Biochemist: The target is bacterial 2-amino-4-hydroxy-6-hydroxymethyldihydropteridine pyrophosphokinase.

Target sequence: MPEQYTAYLSIGSNRGSKADNLDQALAELEKQDHTRIITVSPYYRTEPRDYADQDWFVNAVVKIRTILAPDDLLGYLKSIEKRIDTEGKPFRYGPRVIDLDIVLYDTLVLRSEELDIPHPKMHERGFVLQPLCDIDPHILHPVLNKTCNTLLDEIKINENQGIIPFNNSDLKN

Starting minibinder: MSELRKQYIDGGVRWWKANDKVMAALRQGLPPDPDDEAEELRLWAEAQELHRRYMEEKAREAAA

The predicted pose of the binder on its target:
Amino acid sequence: MPEQYTAYLSIGSNRGSKADNLDQALAELEKQDHTRIITVSPYYRTEPRDYADQDWFVNAVVKIRTILAPDDLLGYLKSIEKRIDTEGKPFRYGPRVIDLDIVLYDTLVLRSEELDIPHPKMHERGFVLQPLCDIDPHILHPVLNKTCNTLLDEIKINENQGIIPFNNSDLKN
Amino acid sequence: MSELRKQYIDGGVRWWKANDKVMAALRQGLPPDPDDEAEELRLWAEAQELHRRYMEEKAREAAA
Repeated sequence: MPEQYTAYLSIGSNRGSKADNLDQALAELEKQDHTRIITVSPYYRTEPRDYADQDWFVNAVVKIRTILAPDDLLGYLKSIEKRIDTEGKPFRYGPRVIDLDIVLYDTLVLRSEELDIPHPKMHERGFVLQPLCDIDPHILHPVLNKTCNTLLDEIKINENQGIIPFNNSDLKN
Repeated sequence: MSELRKQYIDGGVRWWKANDKVMAALRQGLPPDPDDEAEELRLWAEAQELHRRYMEEKAREAAA
């Protein structure tokens, strides 16, 4: 049955002009008529885990509507990553400047070599759960049967990861 | 195949654009234009058939 699907994407960058990379990813997402942005979370600054030479991230979650099947959506996201990487650096290879991941796709549970939905680590990641909760705090994880709020509360006890709103003090970097 | 995938995506987009016209009227509390309704239904049926054929092709490729 043809229909439009709701998906949630995690977007992140720790290289170059990080917030501009996210802005460009959002603009790219709407360039094709098969996908539309519904809601963009606030941007967050996320501390690196434990390495002094790893730069901090800007992270957000975006809610989209799409007519693409999950594997076609993944291919679309990979094409955007590649386009931004190419425009953001002189070489064809090297570290990516933007990451786009599928977090949820309606209530689908999918496990394959190329794609897992729900994202297998979303429930462990504050940089996913916090912005997801900003959009839809009561959305259920279709495997764990817990809301985003519940999952976020659970990791705050076990994760001491610095996640702060980007808009306040980070424009100097 | 690659051509069927393109047809599936393009058919979905054509339907979605036609659906926009119908939904815009409904959001204003107005009855949709009958020509817009007929076009939306026609494109929905076409998109449904392309979706069915594409999913069958993907299943055939996965089984091979």

Structural biologist: Every structure and binding effect here is computed and would need experimental confirmation.

Biochemist: The first candidate is Ile9Val + Lys17Gly + Tyr54Ala. In binder helix 1, Ile9 rests against target His34 and Leu68, and Lys17 forms a salt bridge with target Asp33. In helix 2, Tyr54 hydrogen-bonds to target Asp72. Is this favourable or unfavourable for binding?

Structural biologist: Strongly unfavourable in the prediction, with no reliable placement on the target. Each edit trims a contacting side chain, and glycine may also loosen the helix, but their effects cannot be separated.

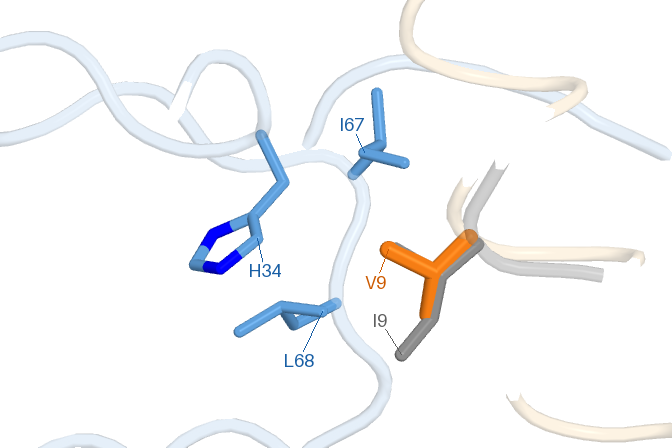
Ile9Val overlaid on the earlier pose near target His34, Ile67 and Leu68, with the old side chain gray, the new one orange and target residues blue. Throughout, dashed lines are the polar contacts of just the one model drawn; the text follows the consensus of the predictions, so the two can differ.

Biochemist: Binder Tyr8, in helix 1, hydrogen-bonds to the backbone of target Ile67. Does Tyr8Leu + Lys17Asp enhance binding?

Structural biologist: No, predicted binding falls sharply, and the docking is uncertain. Leucine has no hydroxyl for that bond, and aspartate would put a negative charge beside target Asp33. Either could be responsible.

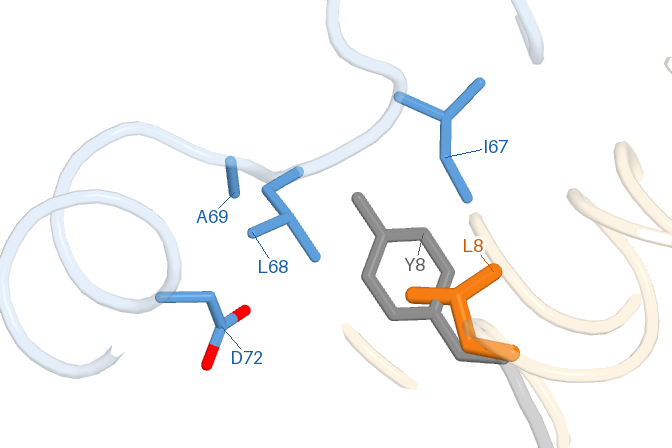
Tyr8Leu overlaid on the earlier pose, with target Ile67, Leu68, Ala69 and Asp72.

Biochemist: In binder helix 2, Glu37 has no lasting target contact, while His51 lies against target Met1. What happens with Glu37Tyr + His51Lys?

Structural biologist: Predicted binding increases, making this the running best. Lys51 forms a salt bridge with target Glu3 and a hydrogen bond with target Tyr5, and binder Gln48 now engages Glu3 too. A long, positive side chain plausibly suits this acidic spot. Tyr37 makes no consistent contact, though an indirect contribution is possible.

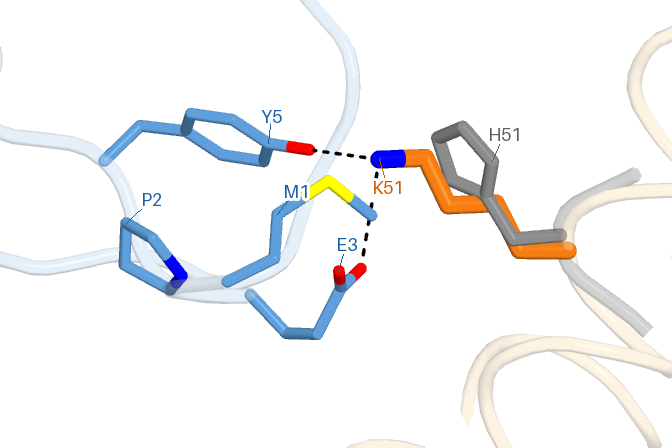
His51Lys beside target Met1, Pro2, Glu3 and Tyr5.

Biochemist: Binder Trp16, in helix 1, hydrogen-bonds to target Gln4 and nestles among His34, Arg36, Arg65, Thr66 and Ile67. Does Trp16Phe + Lys51Ala, which also replaces the new lysine, make a better binder?

Structural biologist: No, a much worse one by prediction, with no trustworthy pose. Phenylalanine is smaller and lacks the indole NH, while alanine cannot make the lysine's polar contacts. Both losses may matter.

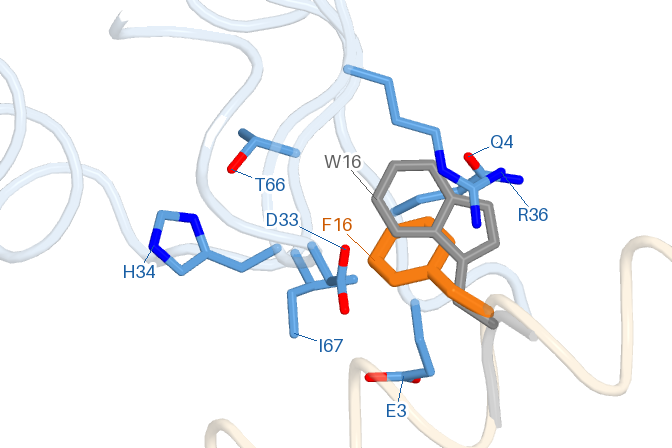
Trp16Phe overlaid on the earlier pose, with target residues including Gln4, His34, Arg36 and Ile67.

Biochemist: Binder Met55, in helix 2, only grazes target Ala69. Relative to the running best, would Met55Glu be expected to raise or lower binding?

Structural biologist: Lower it, most likely. Glu55 finds no stable partner. Binder Tyr8 also loses its bond to target Ile67, and binder Gln48 and Lys51 loosen their hold on target Glu3. Perhaps methionine supports the surrounding arrangement, or the added charge sits badly near target Asp71 and Asp72.

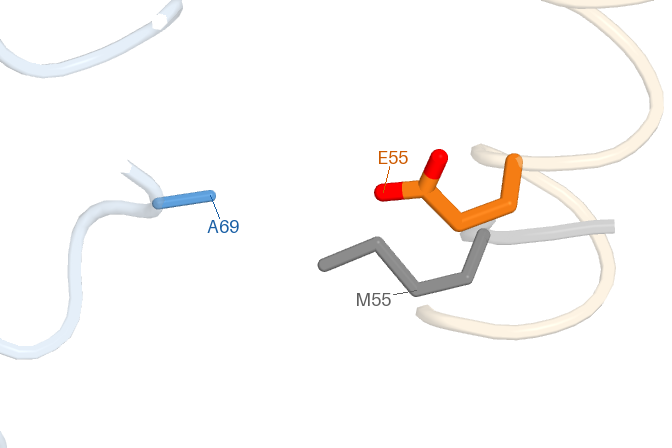
Met55Glu beside target Ala69.

Biochemist: Binder Val13, in helix 1, sits against target Asp33 and His34, and Gln48, in helix 2, hydrogen-bonds to target Glu3. Is binding preserved, improved or reduced following Val13Ala + Gln48Leu?

Structural biologist: Greatly reduced in the model, which cannot settle on a binding mode. Alanine would cover less of the target's loop, and leucine gives up the hydrogen bond, but neither edit is isolated.

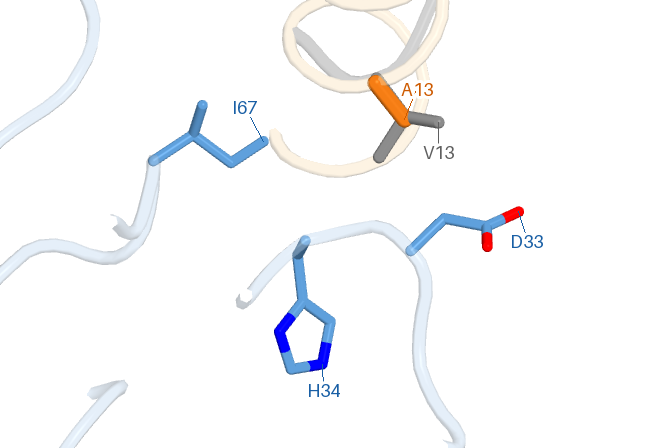
Val13Ala overlaid on the earlier pose, with target Asp33, His34 and Ile67.

Biochemist: Binder Lys58, in helix 2, pairs with target Asp71, and Trp16 occupies the site around target His34 and Ile67. Is Trp16Gln + Lys58Arg favourable or unfavourable?

Structural biologist: Very unfavourable, as computed, and no dependable complex emerges. Arginine retains the positive charge, so I suspect the loss of tryptophan's broad ring more, though the pairing leaves that unproven.

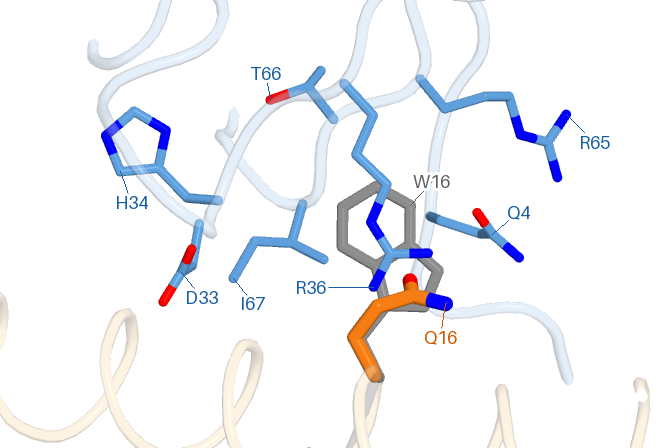
Trp16Gln overlaid on the earlier pose, with target residues including Gln4, His34, Arg65 and Ile67.

Biochemist: Does Trp16Leu alone, at that same site, enhance binding?

Structural biologist: No, it sharply reduces predicted binding and leaves the pose uncertain. Changing this residue is therefore enough to undermine the modelled interface. Hydrophobicity alone seems insufficient: leucine has neither the wide, flat surface of an indole nor a donor for target Gln4.

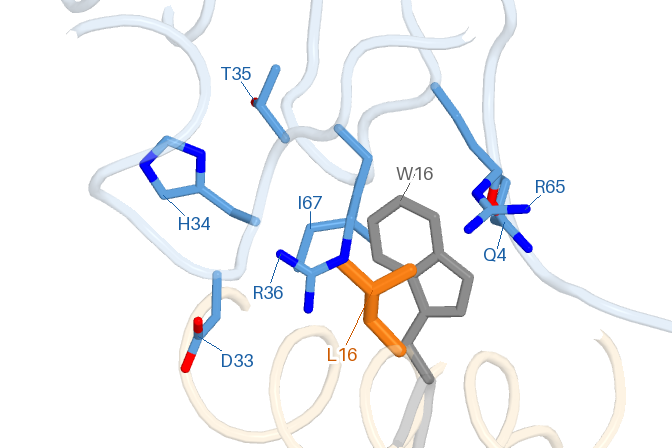
Trp16Leu with target residues including Gln4, His34, Arg36 and Ile67.

Biochemist: Binder Arg5, in helix 1, forms a salt bridge with target Asp72, and Met55 brushes target Ala69. What happens with Arg5Lys + Met55Leu?

Structural biologist: Predicted binding decreases a great deal, although Lys5 keeps the salt bridge. Leu55 has no persistent contact, and packing is lost between binder Gln48 and target Glu3, and between binder Tyr54 and target Asp72. Both replacements of Met55 accompany lost contacts nearby, hinting at a supporting role, but the contacts don't explain so large a drop.

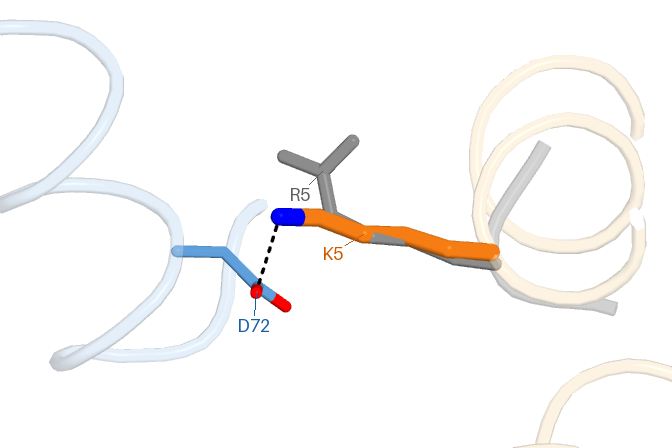
Arg5Lys beside target Asp72.

Biochemist: Binder Gln48 lies against target Glu3 and hydrogen-bonds to it. Does Gln48Tyr make a better binder?

Structural biologist: Yes, it is predicted to, and it becomes the running best. Tyr48 settles against target Met1, and binder Trp44 gains packing with target Pro2, while binder Lys51 loses its salt bridge to Glu3. An aromatic ring against the target's nonpolar N-terminal side chains apparently outweighs the polar contacts surrendered.

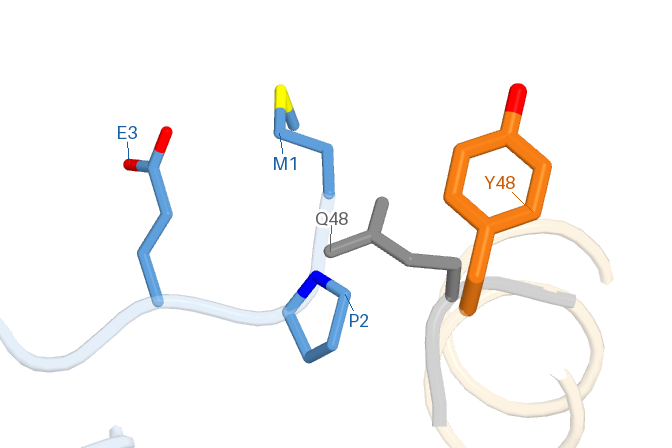
Gln48Tyr with target Met1, Pro2 and Glu3.

Biochemist: In binder helix 1, Gly12 just reaches target Ile67, and Asp20 forms a salt bridge with target Arg36. Would Gly12Met + Asp20Tyr be expected to raise or lower binding?

Structural biologist: Lower it severely, most likely, as no convincing pose remains. Methionine may crowd a spot where glycine lets the helix approach closely, and tyrosine removes the charge that complements Arg36. Either might account for it.

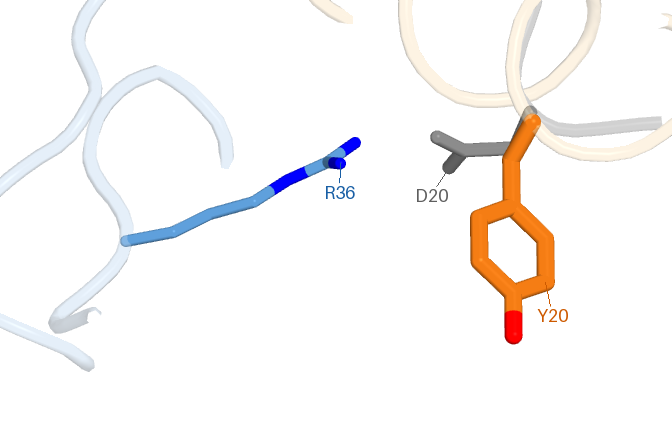
Asp20Tyr overlaid on the earlier pose beside target Arg36.

Biochemist: Binder Tyr8 now hydrogen-bonds to the backbone of target Ile67 and Ala69, Trp16 keeps its site, and Lys51 bonds to target Tyr5. Is binding preserved, improved or reduced following Tyr8Ala + Trp16Asp + Lys51Tyr?

Structural biologist: Heavily reduced in the prediction, without a credible placement. Given the result for Trp16Leu, exchanging the indole for a small charged group could suffice, so this says little about the other edits.

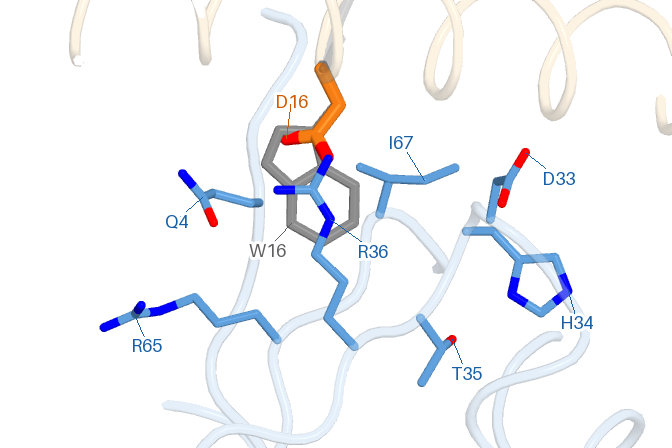
Trp16Asp overlaid on the earlier pose, with target residues including Gln4, His34, Arg36 and Ile67.

Biochemist: Binder Lys17 pairs with target Asp33, and Lys51 bonds to target Tyr5. Is Lys17Met + Lys51Leu favourable or unfavourable?

Structural biologist: Markedly unfavourable, by prediction, with the binder's position left unresolved. Both replacements keep a hydrocarbon surface but discard the charged amino group. That suggests at least one lysine is needed for its polar tip.

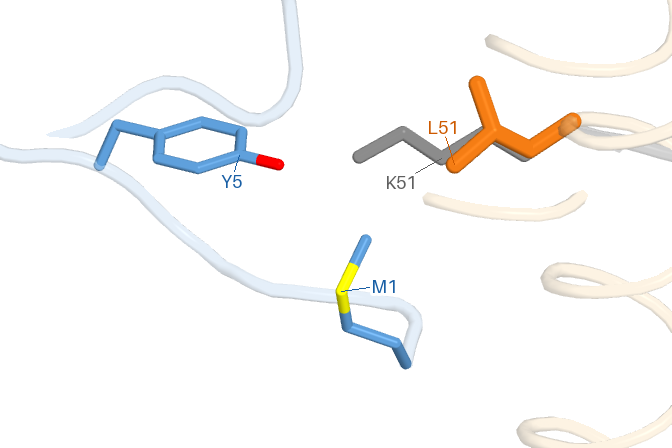
Lys51Leu overlaid on the earlier pose, with target Met1 and Tyr5.

Biochemist: Returning to binder Tyr8, on the target's backbone, and Trp16, between target Gln4, His34 and Ile67: does Tyr8Met + Trp16Tyr enhance binding?

Structural biologist: No, computed binding is far weaker, and no pose is dependable. Methionine cannot reproduce the hydroxyl's bonds, and tyrosine, though aromatic, is smaller than tryptophan and places its donor differently. The blame cannot be divided.

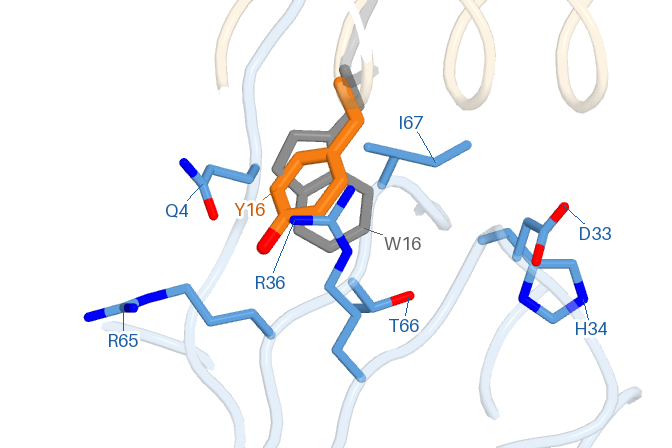
Trp16Tyr overlaid on the earlier pose, with target residues including Gln4, His34, Arg65 and Ile67.

Biochemist: Binder Arg5 still pairs with target Asp72, while Glu49, in helix 2, has no regular target partner. What happens with Arg5Gln + Glu49Asp?

Structural biologist: Predicted binding increases, and this is the new running best. Gln5 hydrogen-bonds to Asp72, binder Tyr8 now rests against that aspartate too, and Asp49 remains uninvolved. Position 5 evidently needn't be charged. The shorter glutamine may make room for Tyr8, though neither edit can take sole credit.

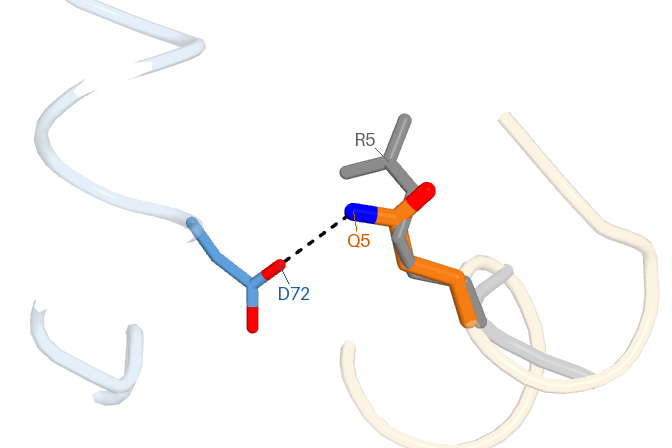
Arg5Gln beside target Asp72.

Biochemist: Binder Met23, in helix 1, and Pro31, in the loop, make no sustained target contact. Trp44, in helix 2, covers target Met1 and Pro2. Does Met23Glu + Pro31Thr + Trp44Arg make a better binder?

Structural biologist: Yes, the prediction improves, and all these edits are kept. Arg44 lies along target Glu3 and forms a salt bridge with it, while Glu23 and Thr31 stay out of steady contact. Binder Trp15 gains packing on target Gln4, and binder Lys51 on target Met1. Binder Trp16 loses its hydrogen bond to Gln4, and binder Ala47 leaves target Pro2. Restoring a charged partner for Glu3 is a plausible reason, though the other edits may contribute.

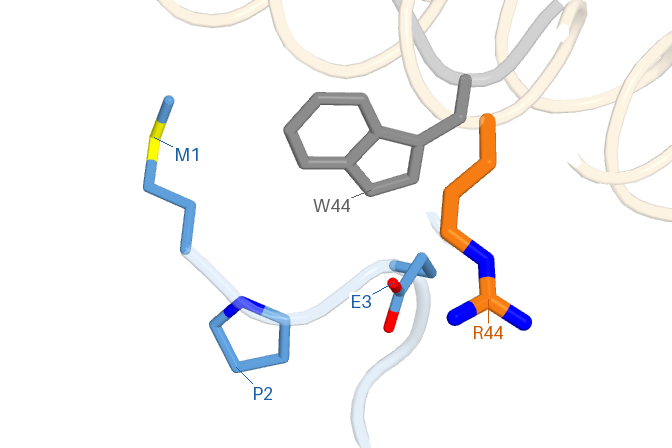
Trp44Arg with target Met1, Pro2 and Glu3.

Biochemist: Which design is best overall?

Structural biologist: That last one, carrying Arg5Gln + Met23Glu + Pro31Thr + Glu37Tyr + Trp44Arg + Gln48Tyr + Glu49Asp + His51Lys. Its interface is confidently modelled, and its predicted binding is far better than the starting design's.

Final sequence: MSELQKQYIDGGVRWWKANDKVEAALRQGLTPDPDDYAEELRLRAEAYDLKRRYMEEKAREAAA

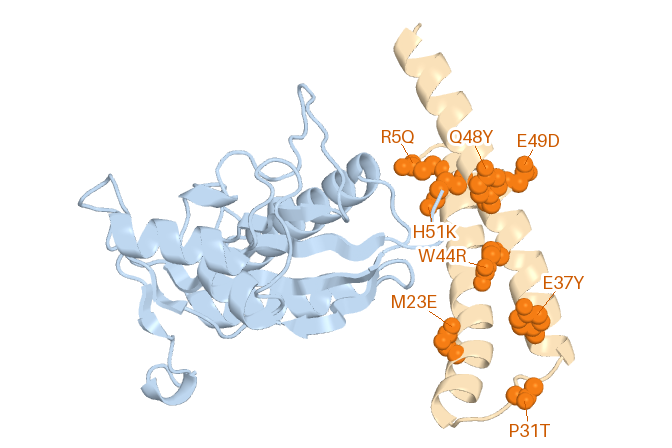
The final complex, with the target pale blue, the binder pale orange and side chains that differ from the start as orange spheres.

Biochemist: What does this target want from a binder?

Structural biologist: The predictions favour tryptophan at binder position 16, among target Gln4, His34, Arg36, Arg65, Thr66 and Ile67. Its size and shape probably matter most, since the final design does without its hydrogen bond. Around it, binder Ile9 and Val13 supply nonpolar packing on target His34, and binder Trp15 covers target Glu3 and Gln4.

They also favour matched charges: binder Lys17 with target Asp33, Asp20 with target Arg36, Arg44 with target Glu3, and Lys58 with target Asp71. Target Asp72 takes neutral hydrogen-bond donors from binder Gln5, Tyr8 and Tyr54, with Tyr8 also reaching the target's backbone. Target Met1 suits an aromatic ring at binder position 48, alongside Lys51, which bonds to target Tyr5 and the backbone of Ile67.

The predictions argue most directly against replacing Trp16 or making position 55 acidic. They also discourage stripping the polar groups from binder Tyr8, Lys17 or Lys51, removing Asp20's charge, shrinking Ile9, Val13 or Tyr54, and enlarging Gly12, although those warnings rest on combined edits.